# Side-chain swaps in a nanobody against an Hpt domain-containing protein

The target was an Hpt domain-containing protein from an unclassified Sarcina.

Target sequence: MGLTISEFYSRTGGNYQEVISHLADEKRVARFLKMFLSDPSFESLEEALEQGNVQEAFRAVHTLKGVCLNMGFSGLYKECNKVTEDLRSGNLEAGMQNMPALRQRYRSIVESIGQLDQV

Starting nanobody, numbered sequentially along the chain: EVQLLESGGGLVQPGGSLRLSCAASGRVTSIWIMAWFRQAPGKERELVSEIWRGGSTYYADSVKGRFTISRDNSKNTLYLQMNSLKPEDTAVYYCNALVIDDSGSGFYWGQGTLVTVSS

Predicted starting complex, target first:
Amino acid sequence: MGLTISEFYSRTGGNYQEVISHLADEKRVARFLKMFLSDPSFESLEEALEQGNVQEAFRAVHTLKGVCLNMGFSGLYKECNKVTEDLRSGNLEAGMQNMPALRQRYRSIVESIGQLDQV
Amino acid sequence: EVQLLESGGGLVQPGGSLRLSCAASGRVTSIWIMAWFRQAPGKERELVSEIWRGGSTYYADSVKGRFTISRDNSKNTLYLQMNSLKPEDTAVYYCNALVIDDSGSGFYWGQGTLVTVSS
């Protein structure tokens, strides 16, 4: 038996009522959660950091941060915010030092989405 | 600062076609999802179609096979090709998008463009 969307948000600490108020209904929330698994921002962030491309890394993590805010992924949002601010100031080293925590939160969200009841 | 501007509405006979456009203006880092909603007189606003940044799409059952959503990420512009129009498609069509800009992120709405399908 998999998770409901409500159980997903209870486990991840997000405010489901706030999220659904932005997205109109639960079916749209489910589609957004599924599409998050396909969003390229995390992969783009990793690639840009590997190449030392601070501008592309900033664009990727800033996008991921915005998605997390509106999807109610509070833990991942906080880690994305730290890296966003490091890269905004041009501090690639600090951004890379904060990436392990971001990766951990990202994998946790992806795993939790994978436990949702199939629709 | 960020604005969504719809265009392309008008009066058309049943069976006809229209192409709607929605352009995002202002400082935009990225747009994660763009969507068309519509609201007929006396009815609740309903989702027509949406398209994610990666190209995945969704269509309401009432428009499948007749409407095609697309986006041009280089221009931050959303399109809706509407074919085989019916009187039931008469509505104000609204653009909706999750926009990430310099200062933050959020959902934006356009002002709407009227589509009238009438003999």

All structures and binding effects described here were inferred by computation, and none was observed experimentally.

Mutant 1 carried I100T in the binder's CDR3, where isoleucine rested against the target's H62 and T63. The predicted effect was strongly negative. Threonine only grazed target G66, and binder S30 and D101 lost their hydrogen bonds to the target. A smaller, more polar side chain probably could not hold the loop in place.

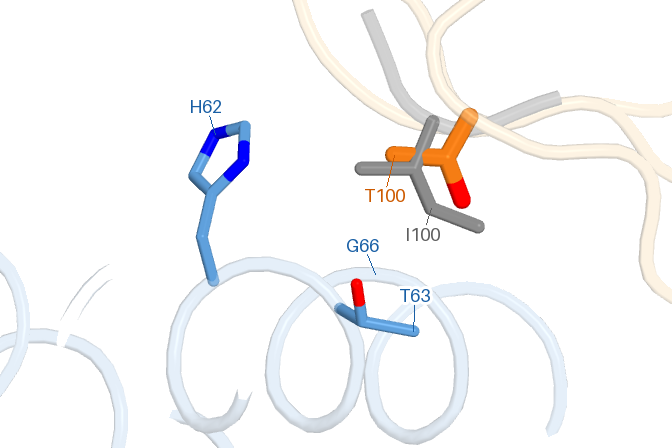
I100T near target H62, T63 and G66, with the old side chain gray, the new one orange and target residues blue. The close-ups each come from a single predicted structure, whose polar contacts are dashed; the discussion ignores those that don't recur across predictions.

Mutant 2 made the swap R53S in CDR2, replacing an arginine that lay against target P40. The predicted effect was neutral, and the swap was not kept. Serine found no lasting contact, suggesting that touching P40 contributed little in this design.

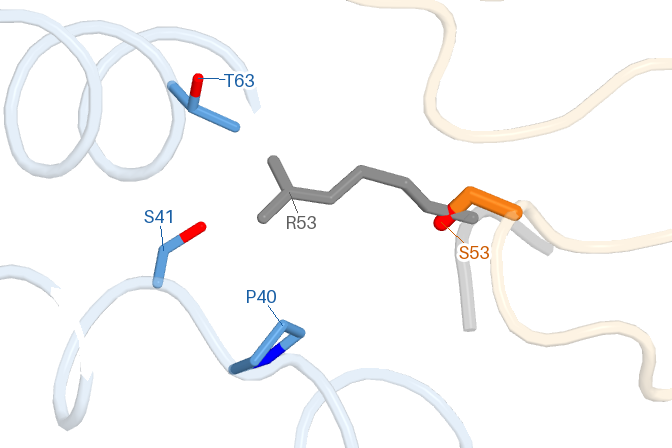
R53S with target P40, S41 and T63.

Mutant 3 introduced W52F in CDR2, where tryptophan covered target R31, F32 and M35. Here the predicted effect was positive, making this the best design so far. Phenylalanine kept F32 and M35, and binder T29 gained contact with target H62. The smaller ring may have fitted this largely nonpolar patch more comfortably.

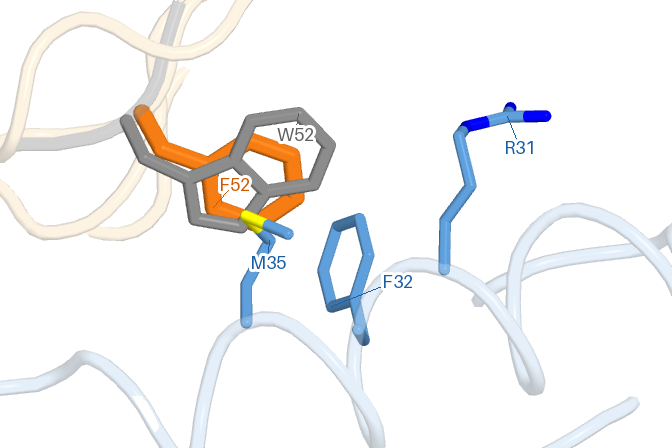
W52F with target R31, F32 and M35.

Mutant 4 combined I100L+F107T in CDR3. Binder I100 had touched target H62 and T63, and F107 had touched target L23 and F32. The pair had a large negative predicted effect. The binder shifted, with leucine against target G66 and V67 and threonine only brushing target H22. Losing the aromatic ring plausibly hurt, though this mutant alone could not separate the swaps.

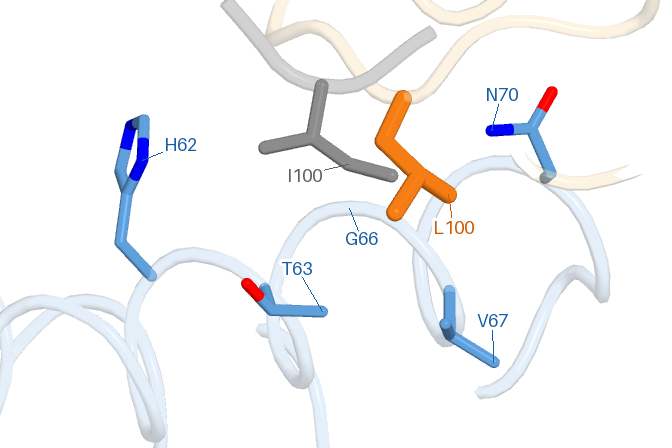
I100L with target H62, T63, G66, V67 and N70.

Mutant 5 tested T29F in CDR1, at a threonine that leaned on target H62. The prediction was sharply negative. Phenylalanine made no stable contact, and binder W32 lost its contact with target F36. The bulky ring may have disturbed the loop's seating.

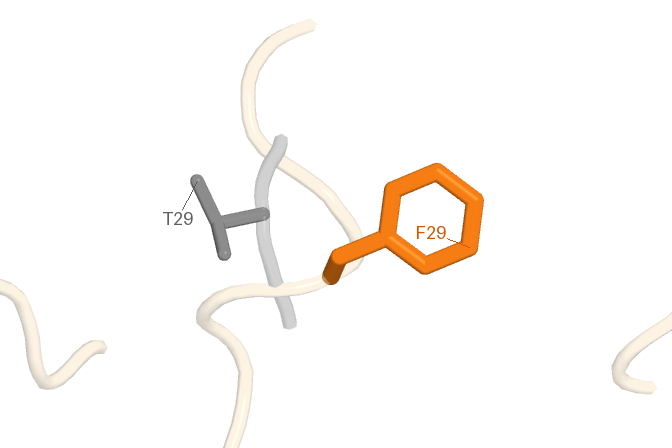
T29F, with the old binder laid onto the new pose and no target residue close enough to draw.

Mutant 6 brought F52K to the binder ring lying on target F32 and M35. Its predicted effect was strongly negative. No reliable bound arrangement emerged, so there were no new contacts to read. Lysine probably suited neither the nonpolar patch nor the positive charge of nearby target R31.

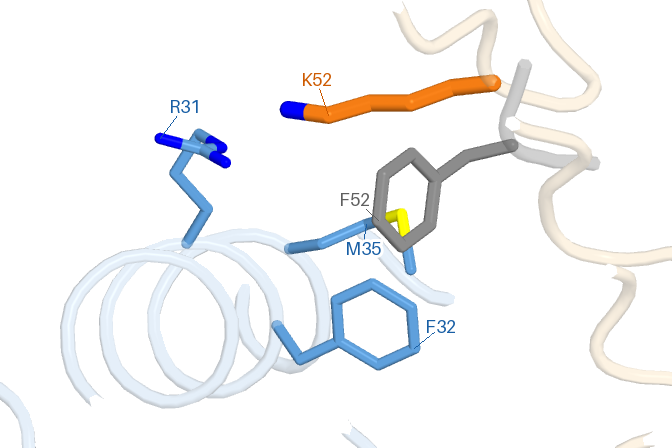
F52K with target R31, F32 and M35.

Mutant 7 took I100L alone, again changing the isoleucine beside target H62 and T63. The predicted effect was negative. Leucine touched target T63 and G66, and binder D102 gained a salt bridge to target R88, but binder T29, S30 and R53 each lost an interaction. Since threonine also failed here, the site seemed to favor isoleucine's combination of shape and nonpolar bulk. The steeper drop in mutant 4 suggested that F107T had added its own cost.

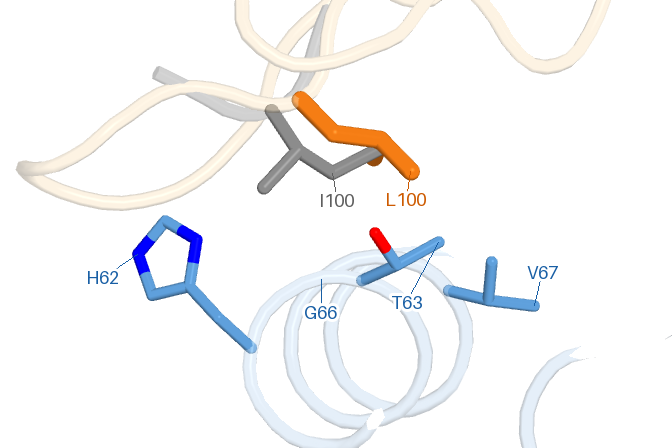
I100L with target H62, T63, G66 and V67.

Mutant 8 placed S56R in CDR2, where serine touched target M35. The prediction was essentially unchanged, and serine stayed. Arginine also touched M35 without adding a salt bridge, so its length and charge apparently offered nothing extra.

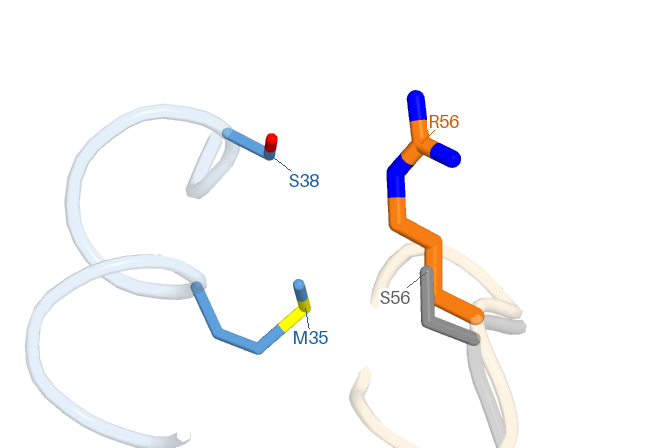
S56R with target M35 and S38.

Mutant 9 made the swap I33N in CDR1, at an isoleucine in contact with target F32. A positive predicted effect made it the best design so far. Asparagine preserved that contact and added a hydrogen bond to target R28. Its amide likely suited a position bordering both an aromatic ring and a charged group.

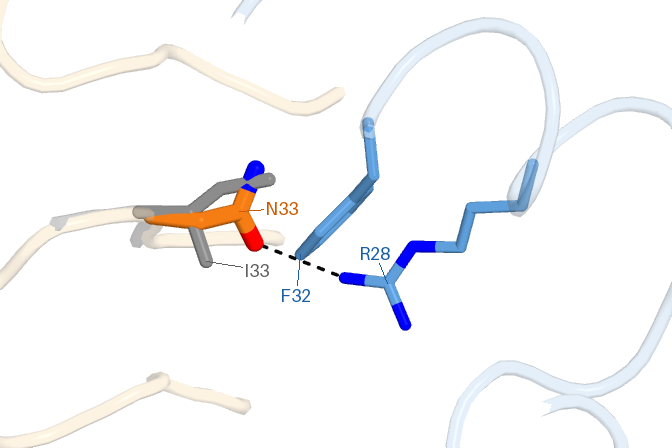
I33N with target R28 and F32.

Mutant 10 paired D101T+S103T in CDR3. Binder D101 had a backbone hydrogen bond with target H62, while S103 had no regular partner. The predicted effect was positive, and both swaps entered the best design so far. T101 kept the backbone bond, T103 still had no steady contact, and binder I100 lost touch with target T63. These contacts did not explain the gain, and neither swap could be credited alone.

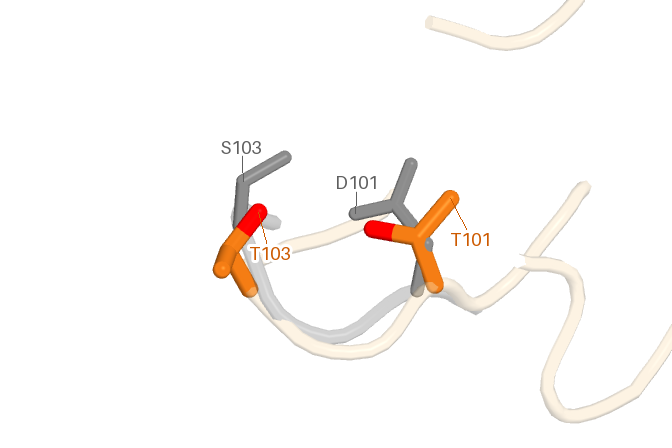
D101T+S103T, with no target residue close enough to draw.

Mutant 11 carried F52E, replacing the binder ring that now touched target R31, F32 and M35. The result was a large negative predicted effect. Glutamate retained M35 and hydrogen-bonded to target S38 but left R31 and F32, while binder N33 and L47 lost their contacts with target R28. With both charges faring badly and both rings doing better, this position appeared to need a hydrophobic, probably aromatic, side chain.

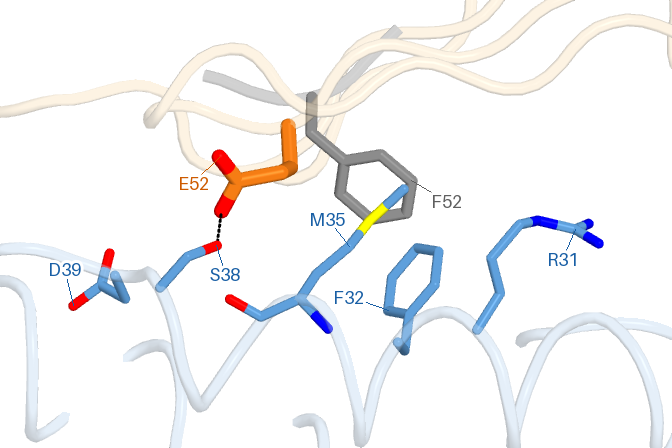
F52E with target R31, F32, M35, S38 and D39.

Mutant 12 introduced G54N at a CDR2 glycine with no consistent target contact. The predicted effect was negligible, so glycine remained. Asparagine skimmed target M35 and S38, and binder I100 regained target T63. The position probably lay too near the edge for this swap to matter.

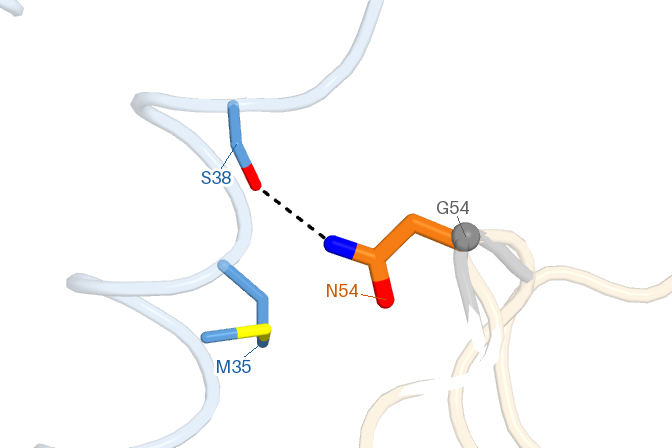
G54N with target M35 and S38.

Mutant 13 joined Y58L+T101R. Binder Y58 in CDR2 lay along target R31, and T101 held the backbone hydrogen bond with target H62. Together they had a negative predicted effect. Leucine still touched R31, but arginine lost the bond and scarcely reached H62. Binder T29 and S30 gained hydrogen bonds, while framework F37 and L47 lost contacts with target A24 and R28, respectively. The losses may have outweighed the gains, and either swap could have been responsible.

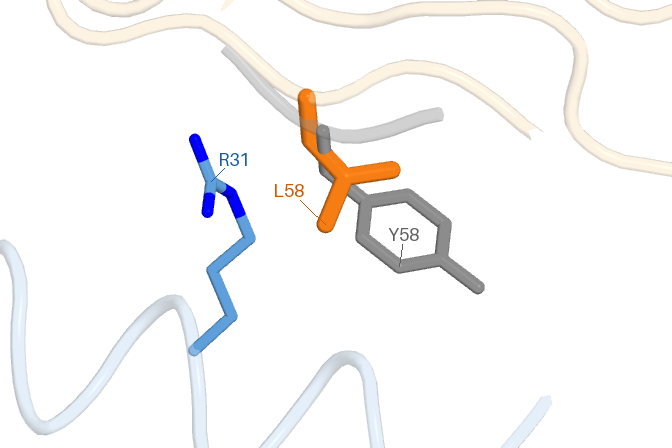
Y58L with target R31.

Mutant 14 tested S30L in CDR1, where serine by now only brushed target T63. The predicted effect came out positive, giving a new best design so far. Leucine settled against T63, and binder I100 regained contact with it too, although binder S105 lost its hydrogen bond to the backbone of target G66. Better nonpolar packing around T63 probably outweighed that loss.

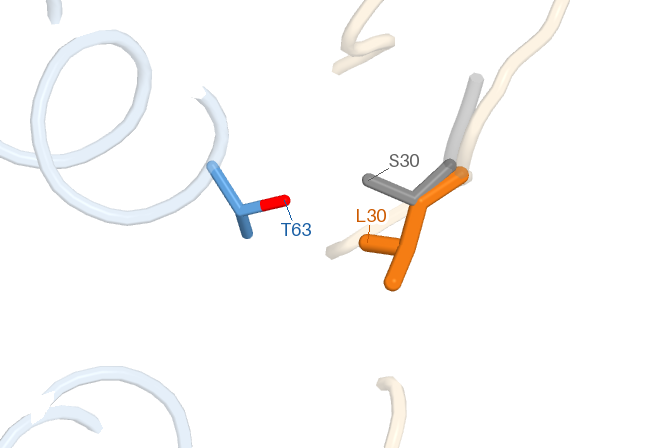
S30L with target T63.

Mutant 15 combined R53F+L98Q. On the target, binder R53 now formed a salt bridge with D39, touched P40 and hydrogen-bonded to S41, while binder L98 in CDR3 rested on N70. The predicted effect was heavily negative. Phenylalanine kept none of arginine's contacts, whereas glutamine still touched N70. The lost polar interactions were a possible cause, but R53S had been neutral in an earlier design, so the ring's bulk or L98Q could also have been at fault.

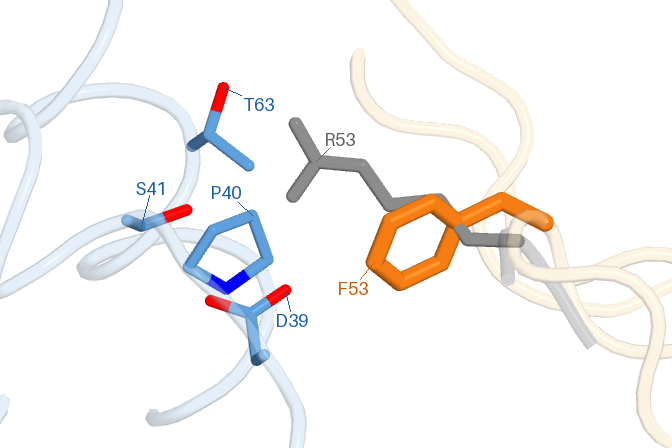
R53F with target D39, P40, S41 and T63.

Mutant 16 carried E50Q+N96I. Binder E50 in CDR2 formed salt bridges with target R28 and R31, and N96 in CDR3 hydrogen-bonded to R28. For this pair the predicted effect was strongly negative. The model gave no dependable placement of the binder. Removing a negative charge and a hydrogen-bonding amide together probably left the arginines poorly matched, though the swaps' separate shares were unknown.

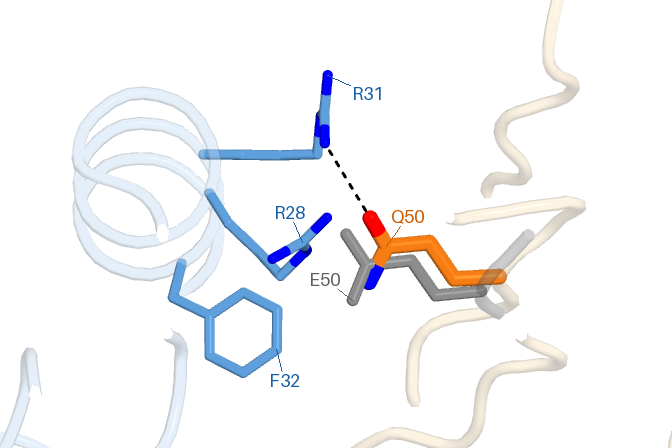
E50Q with target R28, R31 and F32.

The best design overall was mutant 14, which differed from the start by S30L+I33N+W52F+D101T+S103T. Its predicted binding was far better than the start's, and its interface was modelled with confidence.

Final sequence: EVQLLESGGGLVQPGGSLRLSCAASGRVTLIWNMAWFRQAPGKERELVSEIFRGGSTYYADSVKGRFTISRDNSKNTLYLQMNSLKPEDTAVYYCNALVITDTGSGFYWGQGTLVTVSS

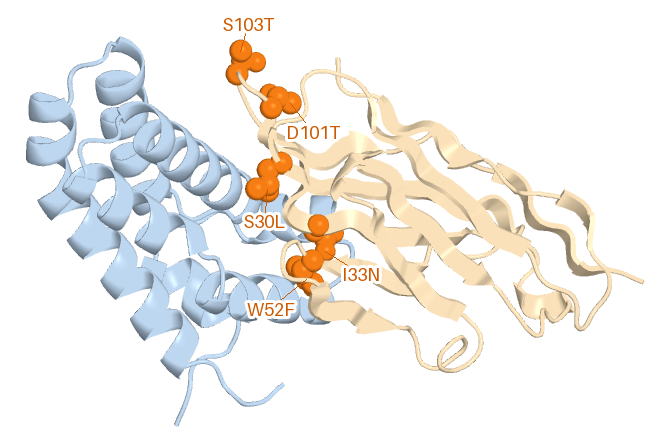
The final complex, with the target pale blue, the binder pale orange and the side chains that differ from the start as orange spheres.

The predictions favored a binder that met the target's R28 and R31 with acidic and polar partners: E50 for salt bridges, and N33 and N96 for hydrogen bonds to R28. The nonpolar surface around target F32 and M35 favored rings, with phenylalanine preferred to tryptophan at binder position 52. Binder W32, never swapped, also covered this surface and hydrogen-bonded to target D39, while binder F107 spanned target H22, L23, F32 and N70. Around target T63, the predictions favored aliphatic side chains, with leucine at binder position 30 and isoleucine specifically at 100.

Binder positions 54 and 56 tolerated the swaps tried without benefit. The predictions argued against either charge at binder position 52, a bulky ring at 29, threonine or leucine at 100, and probably threonine at 107. They also disfavored Y58L+T101R, R53F+L98Q and E50Q+N96I as pairs, the last of which stripped two partners from the target's arginines.